Molecular recognition of a GOLD domain-containing protein by an antibody Fv

The target, a GOLD domain-containing protein from Rhabditina: EIADRLSAKRDPIHSSKYWTPDDLAPAVSNLTRVNIPAGRKMNISFVLKSTSPAHFVINRYGNRTYGMSILYSSSQDPSIDTSEMVDWSPFFEYPSMPTVDRMRERAPGPGVYRVVFHNETAWIRSLDVCYRVVFEDDNG

The starting Fv, comprising VH and VL: VH: EVQLVESGGGLVQPGGSLRLSCAASGFTISKYRMHWVRQAPGKGLEWVASIIVSLGLTYYADSVKGRFTISADTSKNTAYLQMNSLRAEDTAVYYCARETDGPYGDGFDYWGQGTLVTVSS VL: DIQMTQSPSSLSASVGDRVTITCRASQSIGNWLAWYQQKPGKAPKLLIYSASTLQSGVPSRFSGSRSGTDFTLTISSLQPEDFATYYCQQSYNGNSLTFGQGTKVEIK

Computed backbone of the complex, before any changes:
């Protein structure tokens, strides 16, 4: 599981600028920011309409350890009840990386992908997470 | 149809105990955060306790912490509020409520009709 | 604890009036605010969640808005069935939820 976040399945080979430390990772500005209050979770839904083989890709950054899970349904309705979805990428607590962390997995097919960011066990601190989801067509 | 039905209210003496039940139908409580909210006669709403059923995480208002215990039995699709060391100020109608599972997870979209608890000697 | 100060505590209005009720949070809560309507002897009914999102089945004359820590429920044209008590509720802190004290809307 840790190996997946460090895998060679990535965009072009990293340059030295990706290893140069900054106060906060500057590439984070290209991501959507959400704040998850203490004792809360937030979910965001994405729809894949294409039947062509694809990969689900999420670029993400948390200001500290963050929980994430991903649910899937073959339904095209982004308002589908969470109870009707299956646990595709189960809950895991991810470390805060010094740079944007990329996760890439083969998409099970067209449908709704629901990313859930978790902060339920926190008593006081809110959680800042930044993310961007894309579907990469296997045909390039 | 989503429905919540509270039961177990009644008259009890100070220091006594009572257990409230909230039977849910039309949805699976293990997918939701469930709450108890009370309303003393002629007064406003007061949040009492919450449970994230799937995680077993519980939260309590300071006024009931240490005396009340919220729980759930997923096999019966029912939430409970065990109330111990009851006091006169606990007299209220107790409502069970379901929290929405929207992007922000706010708002209680379904409520029961309430069950009255009277604490009096 | 996040305190919700609701105003006014009561108001009198006529059918057709525009009614405005406000809540102020003691700290920033983003959009983690809901509005409820409660009629005597009945359970509360959700009107607005996420500060401004109208719950399904709620008439469009109801609206919610936020400015900083100030939240407003507006009824654009009061109807006979709208005479009730209204509550705001913050849910920002998932381990400590609080309601405003309520606003009773009465027939003038």

The site combines a target loop running from P37 to R40, the strand that follows it, a second loop from E120 to W123, and a patch from D81 to S83. In the starting complex, VH and VL meet around target R40, while VH also reaches the other two regions. Residues are numbered sequentially along each chain, without an antibody numbering scheme, and binder residues carry the label VH or VL.

All structures and binding effects described here are computed predictions, not measurements. Each mutant is made from, and compared with, the current lead, which is initially the starting Fv.

1. This mutant combines Y to R at VH position 32, G to W at VH position 105 and W to L at VL position 32. Its binding is predicted to be worse than the lead's. In the lead, VH Y32 hydrogen-bonds to target D81, the VH G105 backbone bonds to target R40, and VL W32 rests against target P37 and R40. The mutant cannot be placed reliably, and the three effects cannot be separated.

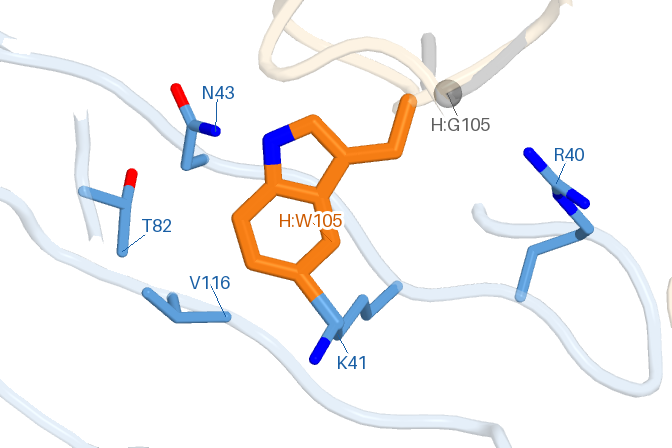
G to W at VH position 105 near target R40, K41 and N43, with the old side chain gray, the new one orange and target residues blue. The close-ups each come from a single predicted structure, whose polar contacts are dashed; some don't hold up in repeat predictions, and the text doesn't count them.

2. For W to N at VL position 32, the model indicates impaired binding. No dependable complex emerges. The indole offers a broad face to target P37 and R40, which a small polar amide probably cannot replace.

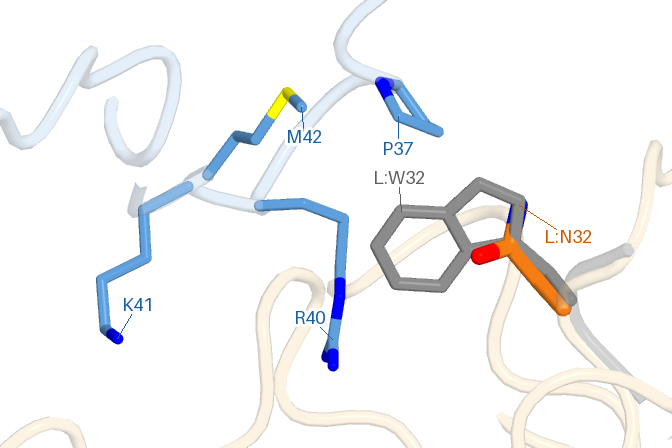
W to N at VL position 32, beside target P37, R40, K41 and M42.

3. The predicted consequence of S to D at VL position 91 is greatly weakened binding. VL S91 bonds to target R40 through its backbone, and the mutant's orientation is uncertain. An acid near an arginine looks attractive, but R40 already pairs with VH E99, and another carboxylate may be costly to bury.

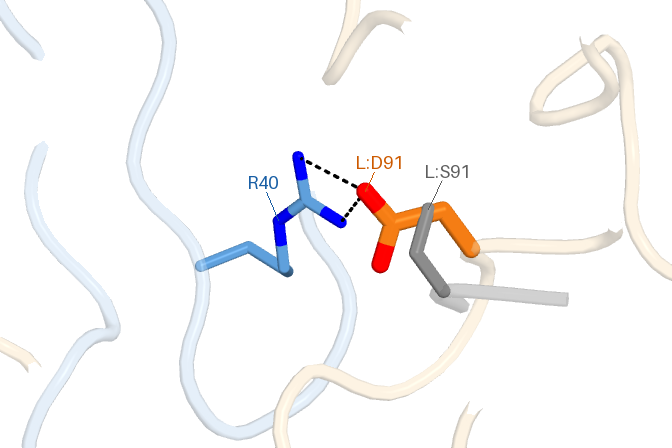
S to D at VL position 91, with target R40.

4. N to P at VL position 95 strengthens predicted binding. The asparagine touches target W123 and hydrogen-bonds to its backbone. Proline gives up that bond but lies against target A38, G39 and W123, while VH R33 gains packing on target R40. A nonpolar side chain seems to suit this junction between two loops. The mutant becomes the current lead.

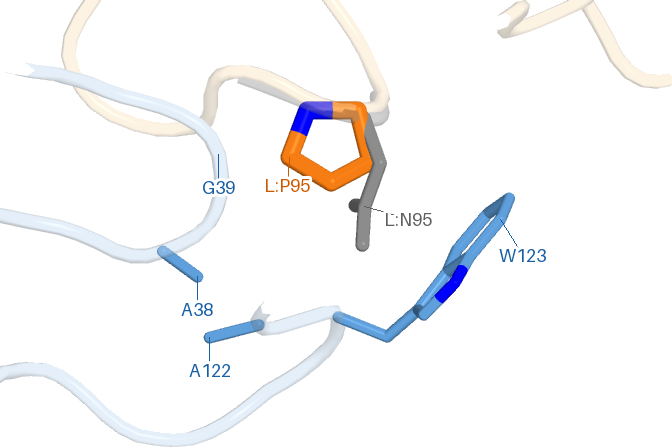
N to P at VL position 95, among target A38, G39, A122 and W123.

5. Put simply, G to S at VH position 105, D to S at VH position 106 and S to D at VL position 91 together make the Fv stick far less tightly in the model. Both VH residues only graze target R40 in the lead, and the mutant has no trustworthy placement. VL D91, harmful alone in mutant 3, could account for the result.

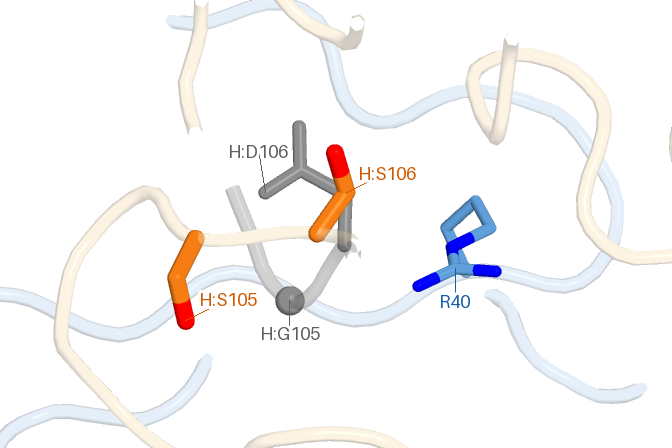
G to S at VH position 105 and D to S at VH position 106 near target R40, with the mutant overlaid on the earlier design's pose.

6. A change of R to V is made at VH position 33. The computed outcome is a steep decline in binding. The arginine bonds to the backbone of target G39 and packs against target R40, despite their like charges. Valine lacks both the reach and the side-chain donors, which may explain why no convincing complex forms.

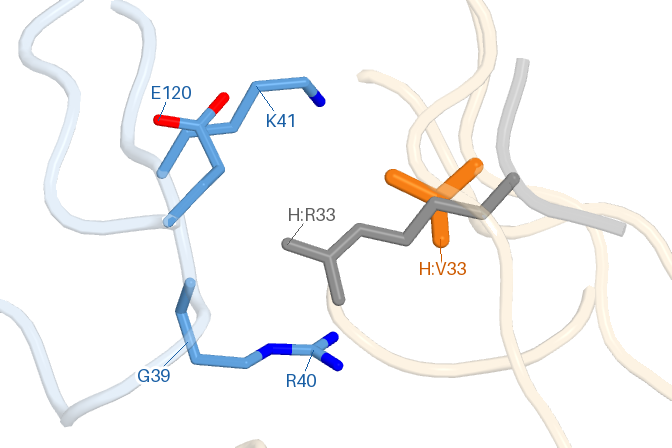
R to V at VH position 33, with target G39, R40, K41 and E120.

7. The mutant with K to H at VH position 31 is compared with the current lead, and its predicted binding is equivalent. Either side chain leans on target S83, suggesting that this contact needs no particular charge. VH D101 loses its salt bridge to target K41 and its packing on target T82 without evident cost. The lead keeps its lysine.

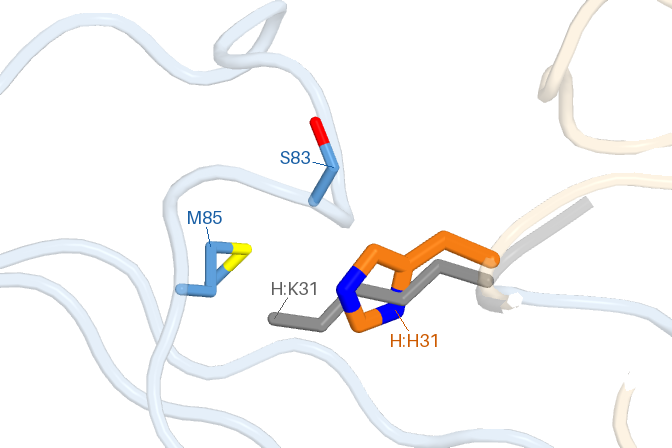
K to H at VH position 31, beside target S83 and M85.

8. For P to L at VL position 95, the model indicates essentially unaltered binding. Leucine retains target A38 and W123 but not G39. Elsewhere, VH P103 gains a backbone bond with target N43, while VH R33 and Y59 lose packing on target R40 and W123, respectively. The tie suggests that nonpolar contact matters more than the proline ring itself. Proline stays.

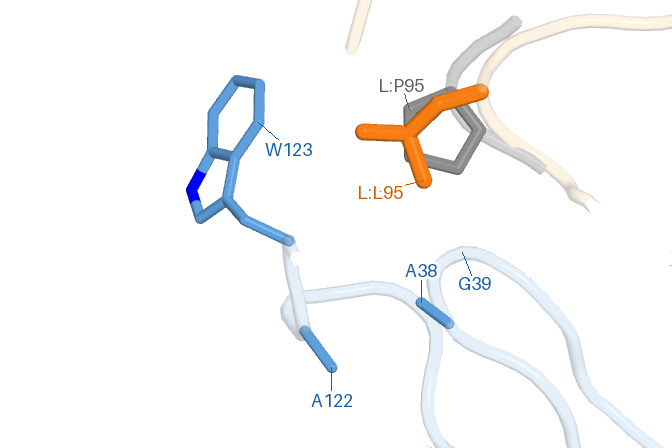
P to L at VL position 95, among target A38, G39, A122 and W123.

9. The predicted consequence of R to V at VH position 33, D to N at VH position 101 and N to I at VL position 93 is much weaker binding. In the lead, VH D101 pairs with target K41 and bonds to target N43 and T82, whereas VL N93 merely brushes target A38. The mutant's geometry is unresolved. Since VH V33 alone causes a large decline, little can be inferred about its companions.

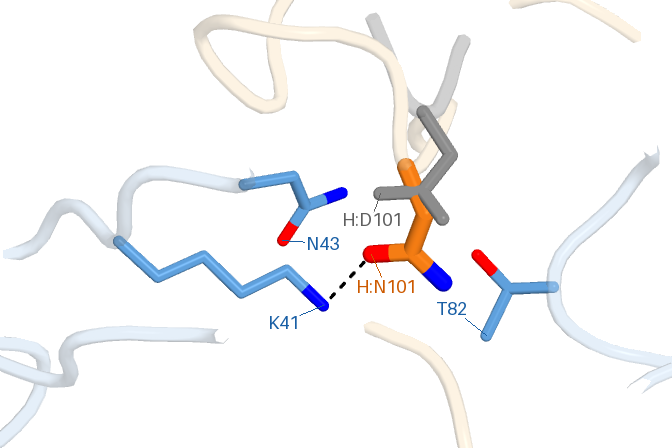
D to N at VH position 101, with target K41, N43 and T82.

10. In VH, Y to G at position 32, L to I at position 57 and D to W at position 101 together weaken predicted binding. Glycine forfeits the tyrosine's hydrogen bonds to target D81 and S83. Isoleucine keeps target T121 but loses E120. Tryptophan packs against target N43 and T82 without the aspartate's hydrogen bonds or its salt bridge to K41. Lost polar contacts plausibly outweigh a new bond from VH K31 to the target M85 backbone, although no mutation is isolated.

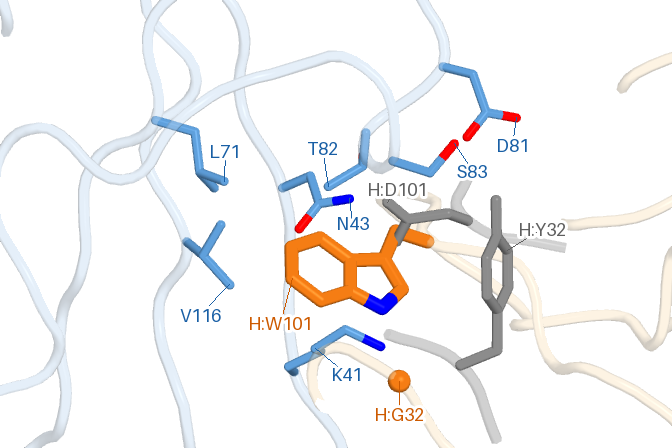
D to W at VH position 101 and Y to G at VH position 32, near target K41, N43, D81, T82 and S83.

11. Put simply, P to Y at VH position 103 is expected to make the Fv stick less tightly. Proline has only glancing contact with target M42 and N43, whereas tyrosine packs on M42. The contacts do not explain the decline; proline may help shape the CDR-H3 loop.

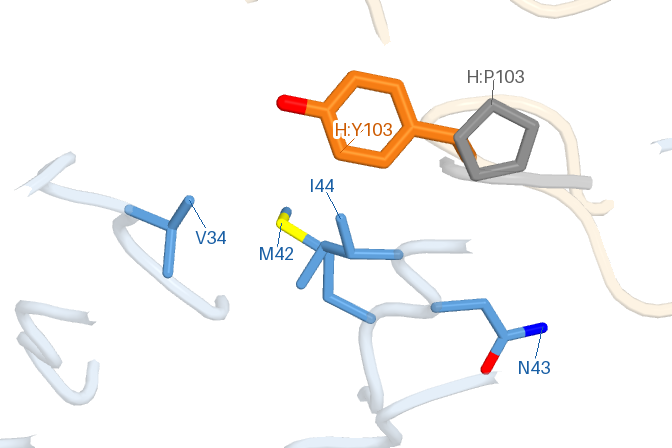
P to Y at VH position 103, near target V34, M42, N43 and I44.

12. A change of Y to V is made at VL position 92. The predicted outcome is a sharp fall in binding. The tyrosine lies against target P37, and the mutant finds no reliable orientation. Aromatic rings pair well with proline, and valine is probably too short to substitute.

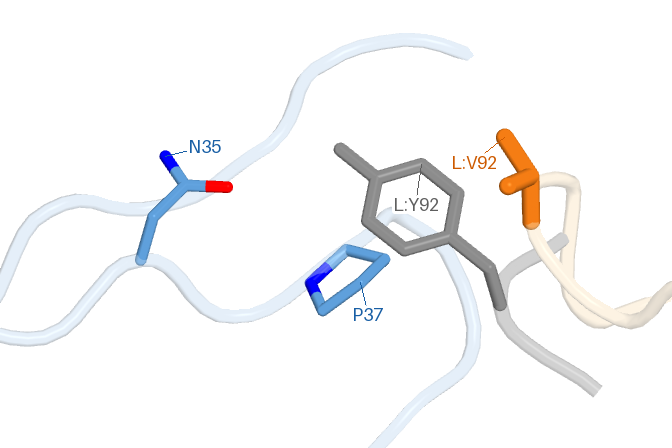
Y to V at VL position 92, beside target N35 and P37.

13. A VH mutant with Y to Q at position 32, D to E at position 101 and G to Y at position 105 is set against the current lead. Its binding is predicted to be far worse. The mutations alter two residues bonded to the target's D81 to S83 patch and add bulk near target R40. With the new arrangement uncertain, none can be singled out.

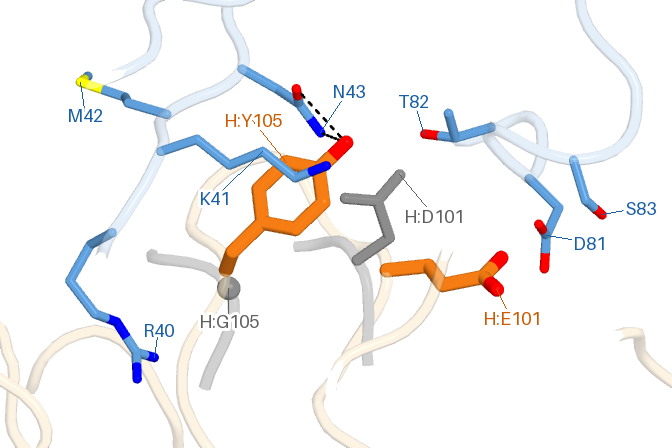
D to E at VH position 101 and G to Y at VH position 105, near target R40, K41, N43 and T82.

14. For E to P at VH position 99, the model indicates severely impaired binding and no well-defined complex. The mutation removes the salt bridge to target R40, a likely cause, although proline may also distort the base of CDR-H3.

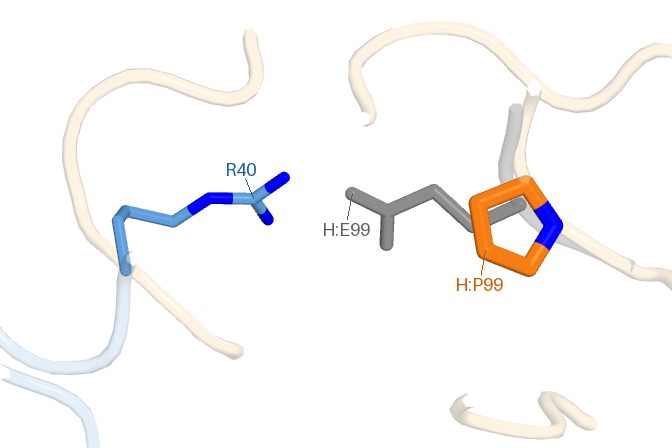
E to P at VH position 99 near target R40, with the mutant overlaid on the earlier design's pose.

15. The predicted consequence of V to P at VH position 53 is strengthened binding. Neither residue touches the target consistently, so direct contacts offer no explanation. Proline may steady CDR-H2, whose neighboring residues meet target E120 and T121. This mutant becomes the current lead.

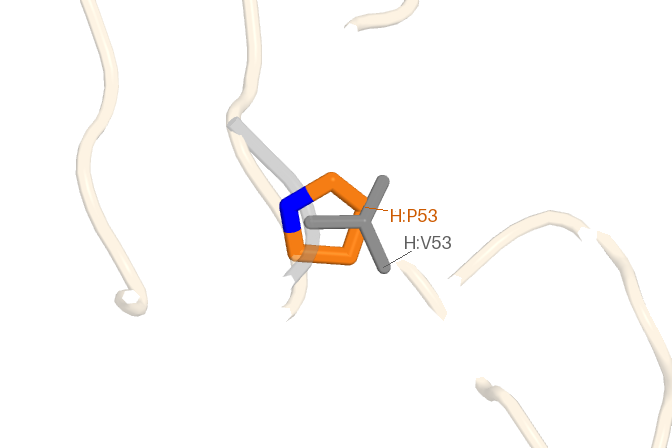
V to P at VH position 53, with the old binder overlaid on the new pose and no target residue close enough to draw.

16. In VH, L to R at position 55, G to P at position 105 and D to E at position 106 together strengthen predicted binding. Where leucine simply packs on target E120, arginine forms a salt bridge with it and reaches target F91. VH P105 and E106 make no lasting contact, giving up the glycine's backbone bond and the aspartate's slight contact with target R40. The new charge pair is a plausible contributor, but its effect is not isolated. All three mutations are kept.

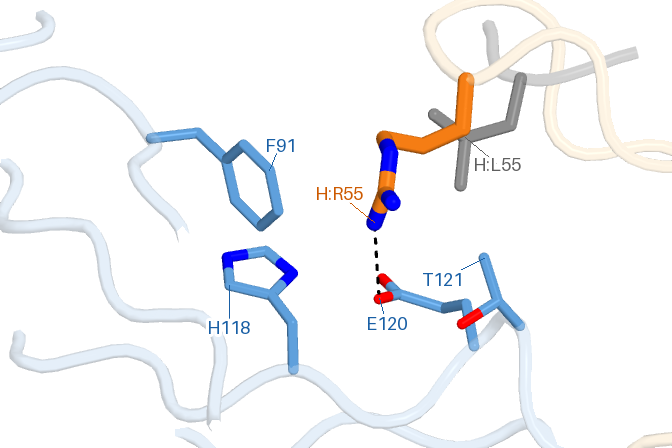
L to R at VH position 55, with target F91, H118, E120 and T121.

Mutant 16 is the best design overall, carrying VH P53, R55, P105 and E106 together with VL P95. Its modelled interface is well defined, and its predicted binding is far better than that of the starting Fv.

Its sequence is: VH: EVQLVESGGGLVQPGGSLRLSCAASGFTISKYRMHWVRQAPGKGLEWVASIIPSRGLTYYADSVKGRFTISADTSKNTAYLQMNSLRAEDTAVYYCARETDGPYPEGFDYWGQGTLVTVSS VL: DIQMTQSPSSLSASVGDRVTITCRASQSIGNWLAWYQQKPGKAPKLLIYSASTLQSGVPSRFSGSRSGTDFTLTISSLQPEDFATYYCQQSYNGPSLTFGQGTKVEIK

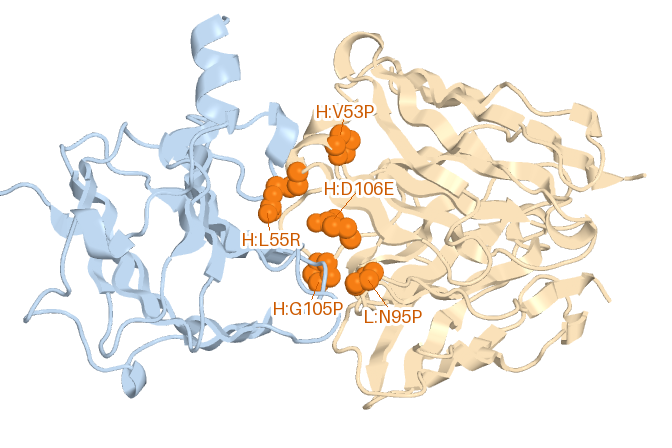
The final complex, with the target pale blue, the binder pale orange and side chains that differ from the start as orange spheres.

The predictions favor a binder that encloses the target's P37 to R40 loop. This calls for an acid at VH 99 to pair with R40, a long hydrogen-bond donor at VH 33 for the G39 backbone, and aromatic rings at VL 32 and 92 against P37. A nonpolar residue at VL 95, proline or leucine, suits target A38 and W123.

Further out, the predictions favor proline at VH 53 and 103, possibly for loop shape. With less certainty, because the evidence comes from combined mutations, they favor arginine at VH 55 opposite target E120, and the polar contacts of VH Y32 and D101 with target K41, N43 and D81 to S83. They argue against shrinking the VL aromatics, removing VH R33 or E99, placing an acid at VL 91, or enlarging VH 103 merely to add contact.